An isoleucine on a helix beside a run of strand residues marked the chosen site on the target, a nucleotidyltransferase domain-containing protein. A helical minibinder of 64 residues was modelled against this surface. All structures and effects on binding were computed, and none was tested experimentally.

Target sequence: MRVERVLREFVEECKKRFGENLVSVVLFGSRVKGYASEFSDYDVLIIAKDLPDIKERLDLVSSIEDKIFEKYRIKISSILLEPEEIFEPINPLLFGVLTGHKVLFGREKFNENLSKAKKWIDKMDPVYFEGGREWRIKDLI

Starting binder sequence: NEKEEEIDYLKNKFYHLAVYFIILVYKLPEAGKDDDDVKEIIEEIIEILQLIIKVAKEIIEIMQ

Folding the sequences together gives this model.
């Protein structure tokens, strides 16, 4: 319950920062997949359009993450990507998201983009282990 | 414990920086033949690699 409120506030900060360019905000990683320790960060994928270079992105997400940490003492670790950087061509991060995620914002658009990427995902024929903690490309085993 | 907590944080930070590195590597084939475009991408790669090395060194230091 408390974490859900914190994540909603995180989403509101993303909306303030990215406006109409914000596409989706997606929780993933150990907190969703059930192997988190009490010390684990909350992994969040932020998908937005018209992003700056990666150095500036690191500063942008740090400013939002620091606000949340200062107020709630909850560590959020976010990755800020454009749609084409995760769905076209397929980013390896996408496999980590597919194996367990919770959409916090922009569910319809996220699912739309994901269905377009399915062709590429199926082509790699991934094999998942340990409940989605690990994965391998079948031909490399 | 605080040591385990810091190592978990740094491992996750390492992973996120590695994702950005992969994105930059994919941009190199898409860069035109303009030397300035390639230089900009490589400069970003260097910056990301420096951050990755810094995080790796911090992990090793804590484990000692």
């Amino acid at each position: 319950m408390r974490v859900e409120r914190v994540l909603r506030e995180f989403v509101e900060e993303c909306k303030k920062r990215f406006g109409e360019n914000l596409v989706s905000v997606v929780l993933f990683g150990s907190r969703v997949k059930g192997y988190a320790s009490e010390f684990s960060d909350y992994d969040v994928l932020i998908i937005a359009k018209d992003l700056p270079d990666i150095k500036e992105r690191l500063d942008l997400v740090s400013s939002i993450e620091d606000k949340i940490f200062e107020k709630y003492r909850i560590k959020i670790s976010s990755i800020l990507l454009e749609p084409e950087e995760i769905f076209e061509p397929i980013n390896p991060l996408l496999f980590g998201v597919l194996t367990g995620h919770k959409v916090l914002f922009g569910r319809e658009k996220f699912n739309e983009n994901l269905s377009k990427a399915k062709k590429w995902i199926d082509k790699m024929d991934p094999v998942y282990f340990e409940g989605g903690r690990e994965w391998r490309i079948k031909d490399l085993i | 414990n605080e040591k385990e907590e810091e190592i978990d944080y740094l491992k996750n930070k390492f992973y996120h920086l590695a994702v950005y590195f992969i994105i930059l590597v994919y941009k190199l084939p898409e860069a035109g033949k303009d030397d300035d475009d390639v230089k900009e991408i490589i400069e970003e790669i260097i910056e990301i690699l420096q951050l990755i090395i810094k995080v790796a060194k911090e992990i090793i230091e804590i484990m000692q």

In the starting model, the binder's first helix ran from target Phe39 past Ile79 and Leu81, while both its helices met target Ile54. Each candidate mutated the binder and was compared with the working design, the best obtained up to that point. Residues belong to the binder unless assigned to the target.

## Candidate 1

The predicted affinity of p.Tyr9Leu + p.Glu44Asn + p.Glu47Phe came out behind the starting design. Glu44 had hydrogen-bonded to the backbone of target Ile54, despite lying near the like-charged Asp53, whereas Tyr9 and Glu47 had only grazed the target. The variant could not be placed reliably, leaving the cause unresolved.

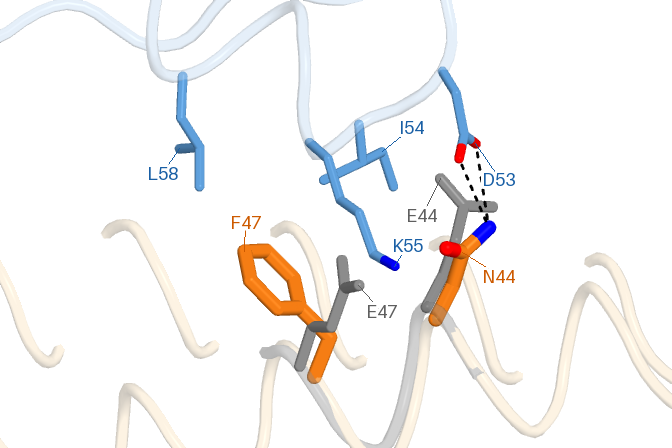
p.Glu44Asn and p.Glu47Phe near target Asp53, Ile54, Lys55 and Leu58, with old side chains gray, new ones orange and target residues blue. Throughout, dashed lines are the polar contacts of just the one model drawn; the text counts only contacts that most of the models share.

## Candidate 2

Applied to this binder, p.Tyr20Glu + p.Leu24Phe was predicted to be highly detrimental, and no dependable complex emerged. Tyr20 had nestled among target Ile54, Leu58, Ile79 and Leu81 and hydrogen-bonded to the Leu80 backbone, while Leu24 had touched Ile54. A carboxylate probably suited that nonpolar pocket poorly.

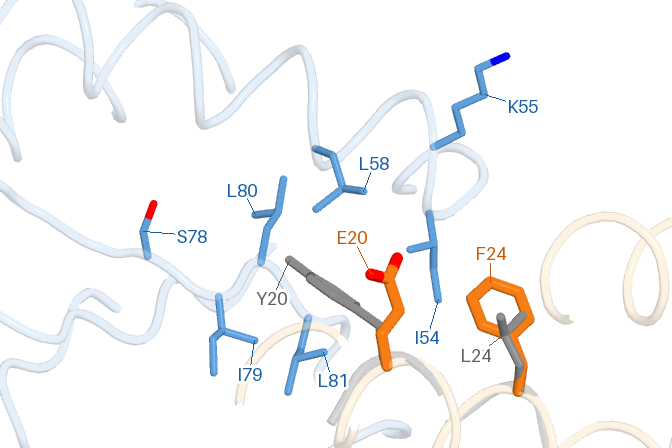
p.Tyr20Glu and p.Leu24Phe, superposed on the earlier pose, near target Ile54, Leu58, Ile79 and Leu81.

## Candidate 3

Swapped into the working design, p.Glu5Met left modelled binding essentially unaltered and was not retained. Both side chains rested against target Phe39, suggesting that the hydrocarbon portion of glutamate served about as well as methionine.

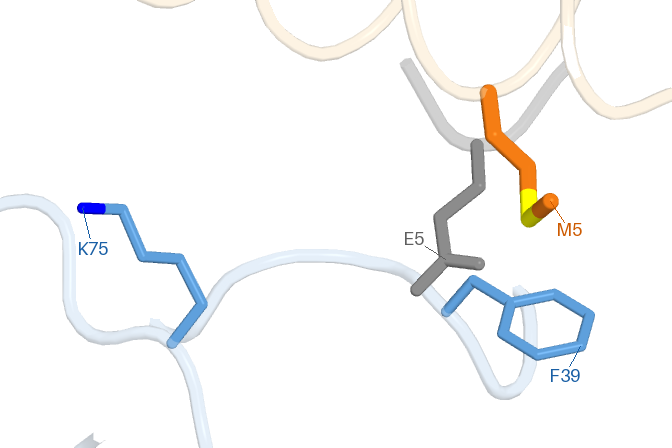
p.Glu5Met near target Phe39 and Lys75.

## Candidate 4

The computed affinity of p.Asp8Asn came out about even, and the working design stood. Neither the acid nor the amide held a persistent target contact, which may explain why removing the charge mattered little.

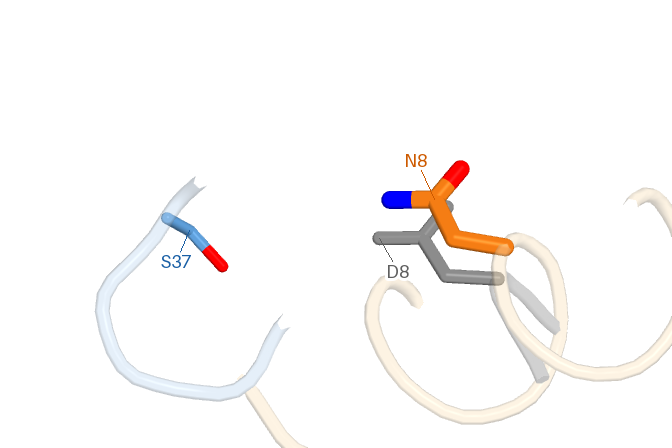
p.Asp8Asn near target Ser37.

## Candidate 5

On its own, p.Leu24Phe was predicted to be beneficial, and it entered the working design. Like leucine, phenylalanine lay against target Ile54, plausibly covering it more fully. Glu47 also reached Ile54 and Lys27 settled against target Glu85, although Tyr15 left target Leu93 and Glu30 approached the like-charged target Glu88. The result implicated p.Tyr20Glu in the loss seen with candidate 2.

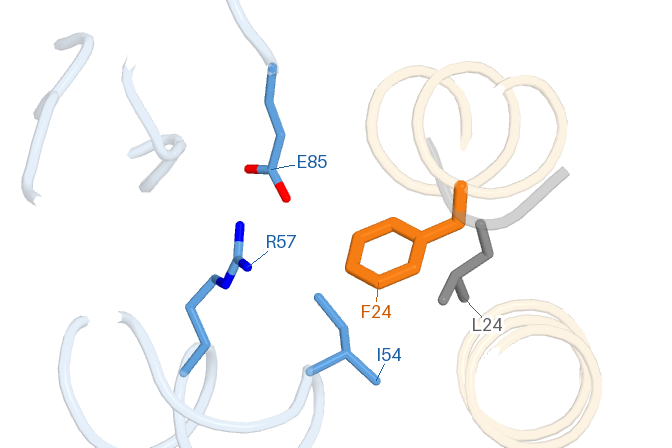
p.Leu24Phe near target Ile54, Arg57 and Glu85.

## Candidate 6

Introducing p.His16Phe + p.Glu44Gln boosted predicted binding, and both mutations were kept. His16 had hydrogen-bonded to target Asp43 and contacted Ser77 and Ile79. Phe16 gave up that bond but extended its contacts to target Phe28 and Ser78, so a nonpolar ring appeared to suit this patch. Gln44 preserved the bond to the target Ile54 backbone without placing a charge beside Asp53, and Glu30 moved away from target Glu88. The two contributions were not separated.

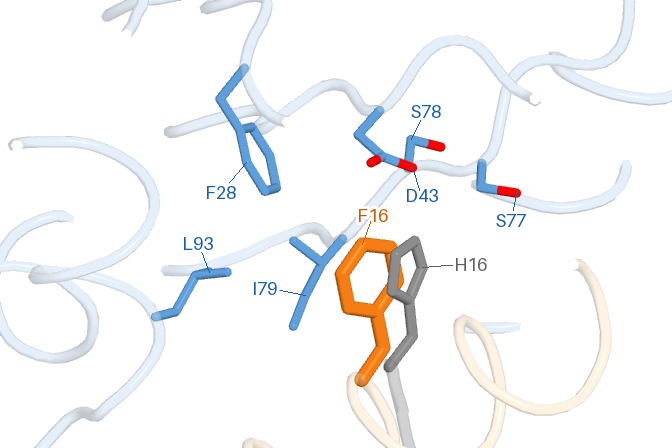
p.His16Phe near target Phe28, Asp43, Ser77, Ser78 and Ile79.

## Candidate 7

In predicted affinity, p.Phe16Val + p.Tyr20Arg fell far behind the working design, with no trustworthy placement. Both rings that had flanked target Ile79 were removed. Valine was probably too short to reach target Phe28, and arginine would have brought positive charge into a largely nonpolar pocket bordered by target Arg57.

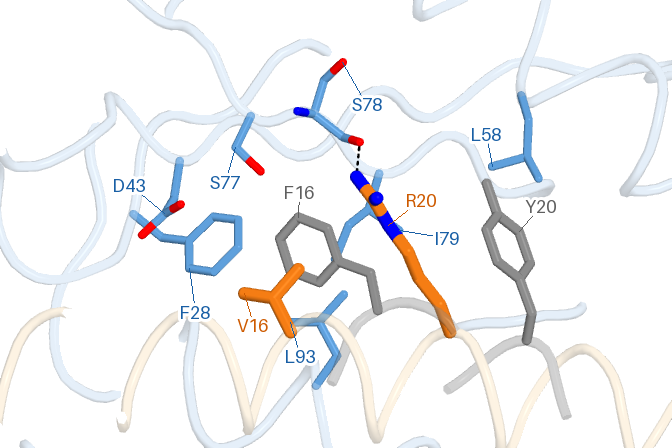
p.Phe16Val and p.Tyr20Arg near target Phe28, Leu58, Ser77 and Ile79.

## Candidate 8

The pair p.Phe24Met + p.Gln44Lys was predicted to be severely detrimental, and its binding mode was uncertain. Both original residues had contacted target Ile54. Methionine lacked the broad ring, and lysine, although complementary in charge to target Asp53, could not reproduce the amide's hydrogen bonding. Either change might have loosened the hold.

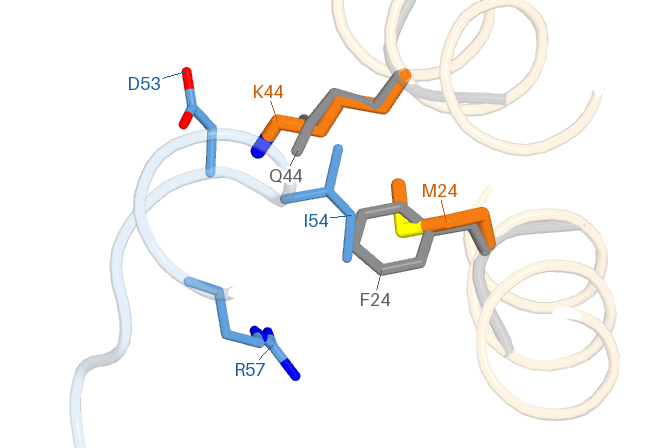
p.Phe24Met and p.Gln44Lys, superposed on the earlier pose, near target Asp53, Ile54 and Arg57.

## Candidate 9

Swapped in together, p.Glu5Met + p.Phe24Leu + p.Glu30Lys impaired modelled binding. Met5 still met target Phe39, and position 30 made no lasting contact with either charge. Leu24 stayed on target Ile54, but Gln44 no longer lay against that side chain, and Lys27 neared target Arg57. Given candidates 3 and 5, losing the ring at position 24 was the likeliest cause.

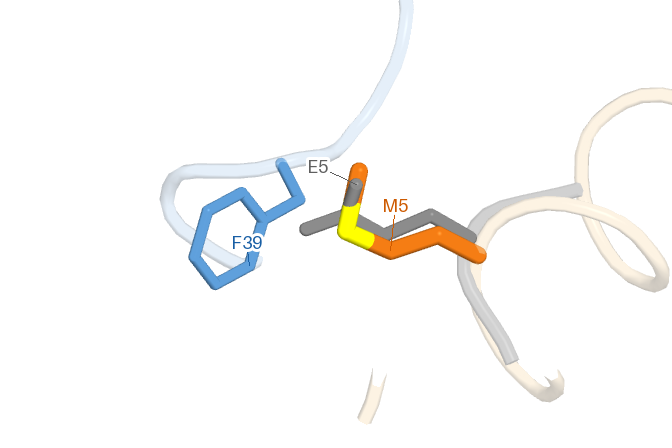
p.Glu5Met near target Phe39.

## Candidate 10

The computed affinity of p.Phe16Asp + p.Leu51Phe trailed the working design by a wide margin, and no reliable complex formed. Aspartate replaced the ring covering target Phe28 and Ile79 with a small anion, probably unwelcome near target Asp43. Leu51 had only brushed target Leu58, but a bulkier residue there might also have disturbed the fit.

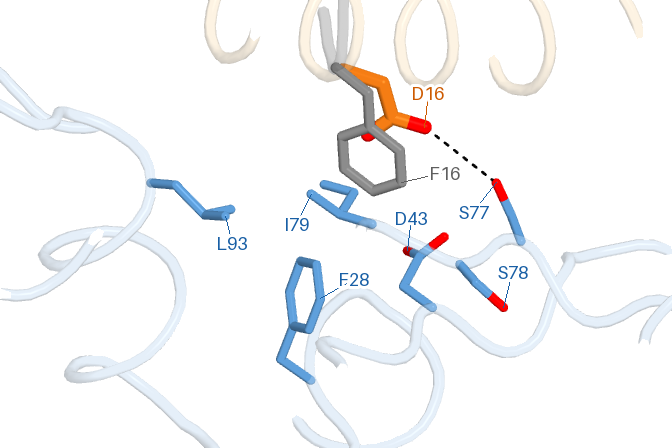
p.Phe16Asp near target Phe28, Asp43, Ser77 and Ile79.

## Candidate 11

Applied to this binder, p.Glu5Ser + p.Lys27Tyr + p.Glu47Val was predicted to be strongly detrimental, leaving its position on the target unresolved. Tyrosine could not replace the salt bridge from Lys27 to target Glu85. Serine and valine also shortened side chains that had reached target Phe39 and Lys55, respectively, so several losses may have accumulated.

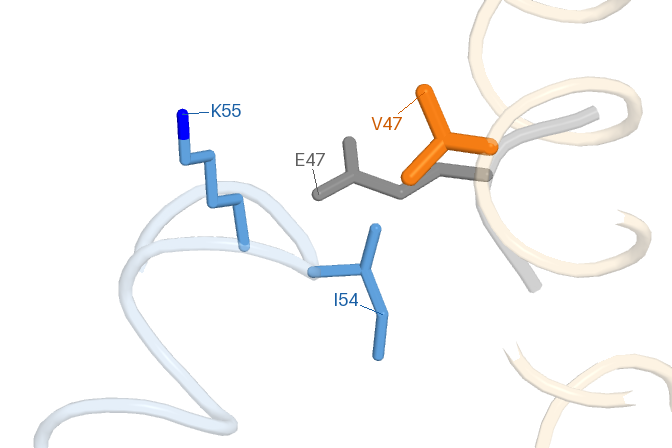
p.Glu47Val, superposed on the earlier pose, near target Ile54 and Lys55.

## Candidate 12

Introducing p.Tyr20His + p.Gln44Arg sharply impaired predicted binding and gave no credible docking. Histidine, though aromatic, was smaller and more polar than tyrosine, and probably could not both fill the pocket and reach the target Leu80 backbone. Arginine simultaneously replaced the amide bonded to the target Ile54 backbone, preventing attribution to either mutation.

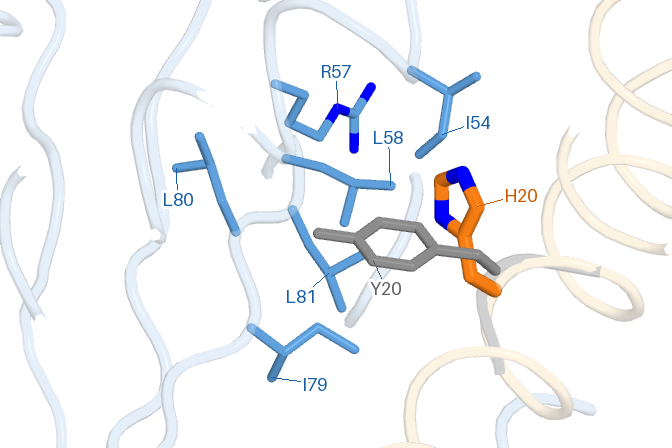
p.Tyr20His, superposed on the earlier pose, near target Ile54, Leu58, Ile79, Leu80 and Leu81.

## Candidate 13

The predicted affinity of p.Glu5Met + p.Asp8Asn + p.Ile22Phe came out ahead, and all three mutations were carried forward. Met5 remained on target Phe39, and Asn8 lightly touched target Phe39 and Asp41. Phe22 lost the contact that isoleucine had made with target Pro92, while Tyr20 and Gln44 slipped off the side chains of target Leu58 and Ile54, respectively. These contacts did not explain the gain, and the first two mutations had each been neutral in an earlier background.

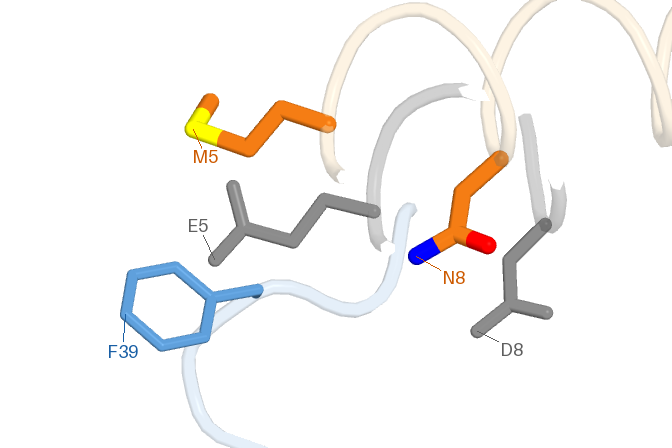
p.Glu5Met and p.Asp8Asn near target Phe39.

## Candidate 14

The combination p.Tyr9Phe + p.Phe16Leu + p.Tyr20Ile was predicted to be highly detrimental, and the binder could not be positioned with certainty. Tyr9, which had lain against target Lys75, lost only its hydroxyl. Positions 16 and 20 lost their rings around target Ile79, suggesting that hydrophobicity without the appropriate shape was insufficient.

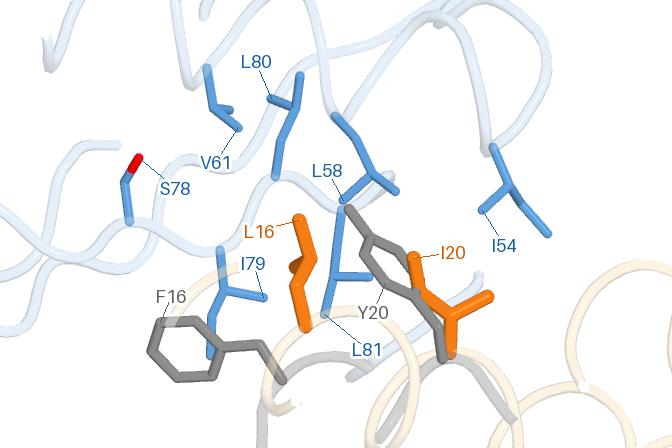
p.Phe16Leu and p.Tyr20Ile near target Ile54, Leu58, Ser78, Ile79 and Leu81.

## Candidate 15

Swapped into the working design, p.Glu6Tyr + p.Lys27Arg weakened modelled binding. Arg27 kept the salt bridge to target Glu85 but came close to target Arg57, a possible source of repulsion. Tyr6 lost the marginal contact of glutamate with target Lys75 and gained no stable replacement.

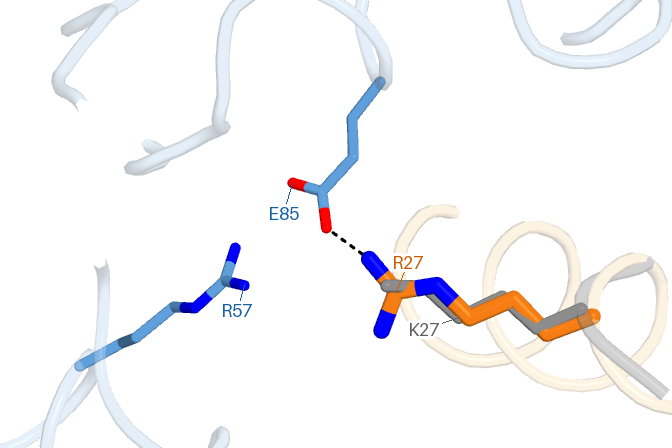
p.Lys27Arg near target Arg57 and Glu85.

## Candidate 16

In computed affinity, p.Asn12Tyr + p.Leu17Pro + p.Tyr26Gln finished far behind. Tyr12 forfeited the hydrogen bonds from asparagine to target Asp41 and Asp43. Pro17 lost a faint contact with target Leu58 and, lacking a backbone amide hydrogen, may have distorted the first helix. Gln26 merely skimmed target Ile90. New contacts from Phe22 to target Ile90 and Pro92, and from Gln44 to Ile54, did not compensate, and Tyr9 left target Lys75.

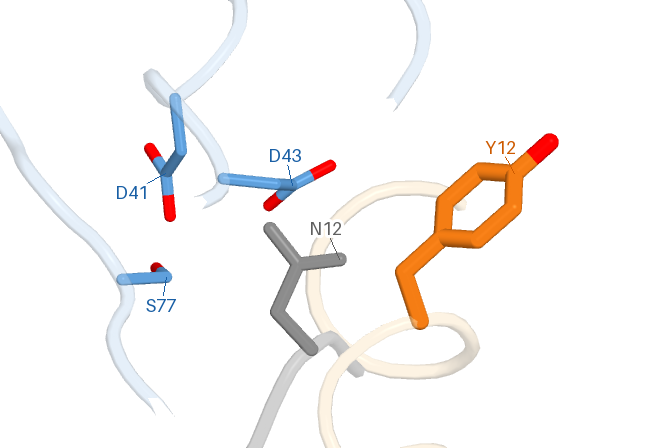
p.Asn12Tyr near target Asp41, Asp43 and Ser77.

## Candidate 17

Applied to this binder, p.Tyr9Phe + p.Glu40Asn was predicted to be beneficial, and both mutations were adopted. Phe9 kept the contact with target Lys75 and added Ser77, perhaps seating more closely without the hydroxyl. Asn40 grazed target Asp53, where glutamate had made no sustained contact and its charge may have been unfavorable. Tyr20 regained target Leu58 and Gln44 again lay against target Ile54. Neither mutation was tested alone.

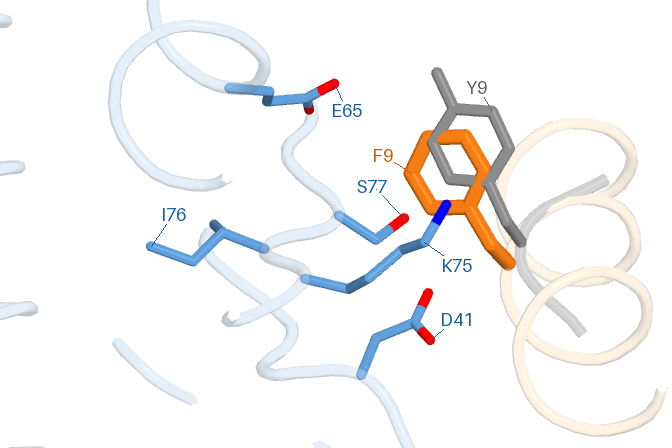
p.Tyr9Phe near target Asp41, Lys75, Ile76 and Ser77.

## Candidate 18

Introduced alone, p.Tyr20Leu greatly impaired predicted binding, and no convincing complex remained. Tyr20 had contacted target Ile54, Arg57, Leu58, Ile79, Leu80 and Leu81. Leucine stayed nonpolar but presumably underfilled this pocket, and its side chain could not hydrogen-bond to the Leu80 backbone.

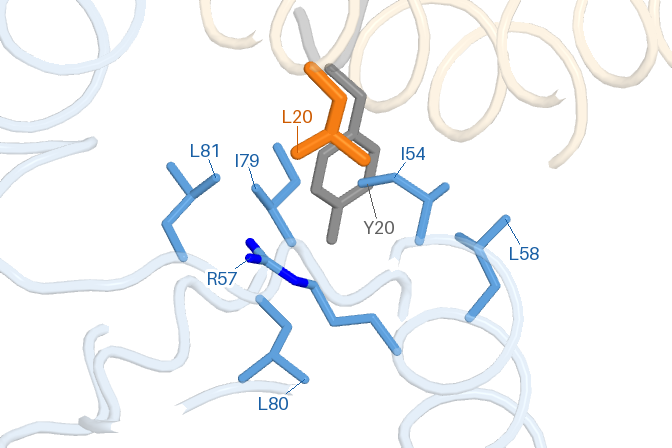
p.Tyr20Leu near target Ile54, Arg57, Leu58, Ile79, Leu80 and Leu81.

## Candidate 19

The predicted affinity of p.Tyr20Ile came out far behind, again without a dependable placement. Like leucine, isoleucine lacked the ring and hydroxyl that had apparently anchored the binder between target Ile54 and Leu80. This mutation alone could therefore have accounted for the loss in candidate 14.

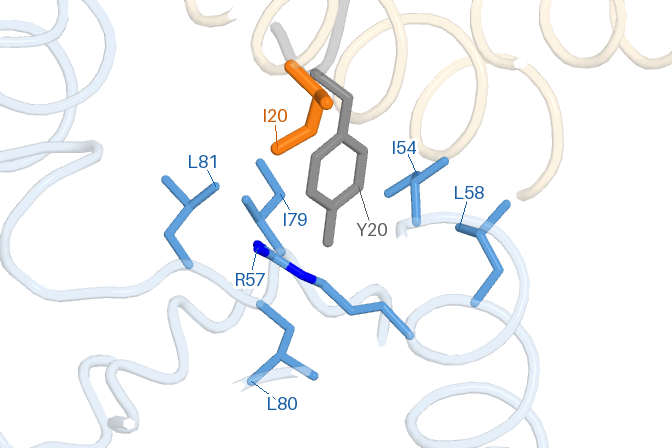
p.Tyr20Ile near target Ile54, Arg57, Leu58, Ile79, Leu80 and Leu81.

## Final design and target preferences

Candidate 17 was the best overall, with a confidently modelled interface and predicted binding far better than at the start. It carried p.Glu5Met + p.Asp8Asn + p.Tyr9Phe + p.His16Phe + p.Ile22Phe + p.Leu24Phe + p.Glu40Asn + p.Glu44Gln.

Final binder sequence: NEKEMEINFLKNKFYFLAVYFFIFVYKLPEAGKDDDDVKNIIEQIIEILQLIIKVAKEIIEIMQ

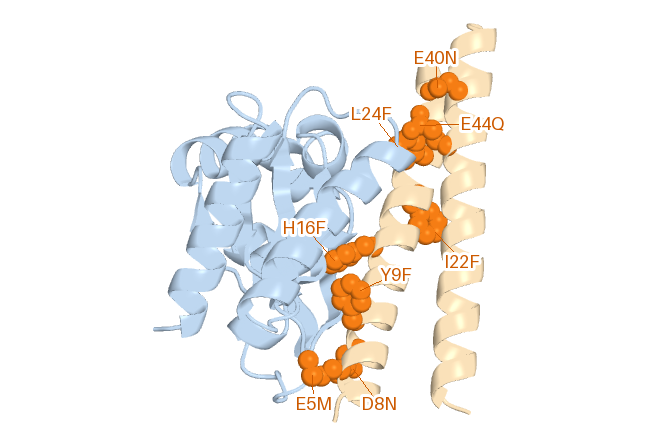
The final complex, with the target pale blue, the binder pale orange and side chains differing from the start as orange spheres.

The predictions favored an aromatic core, above all Tyr20, which filled the pocket between target Ile54 and the Ile79–Leu81 strand and bonded to its backbone. Phe24 outperformed leucine against target Ile54. Phe16 over target Phe28 and Ile79, and Phe9 beside target Lys75 and Ser77, were favored within paired changes. Val19, Ile23 and Ile48 supplied surrounding nonpolar contacts, while target Phe39 accepted either methionine or glutamate at position 5.

Around this core, the models favored neutral amides facing acidic residues: Asn12 at target Asp41 and Asp43, and Gln44 at target Asp53 and the Ile54 backbone. Lys27 provided the salt bridge to target Glu85. The predictions argued most clearly against aliphatic replacements for Tyr20. On evidence from combined mutations only, they also disfavored histidine or charge at position 20, smaller residues at 16, tyrosine at 12, positive charge at 44, arginine or tyrosine at 27, and proline within the first helix.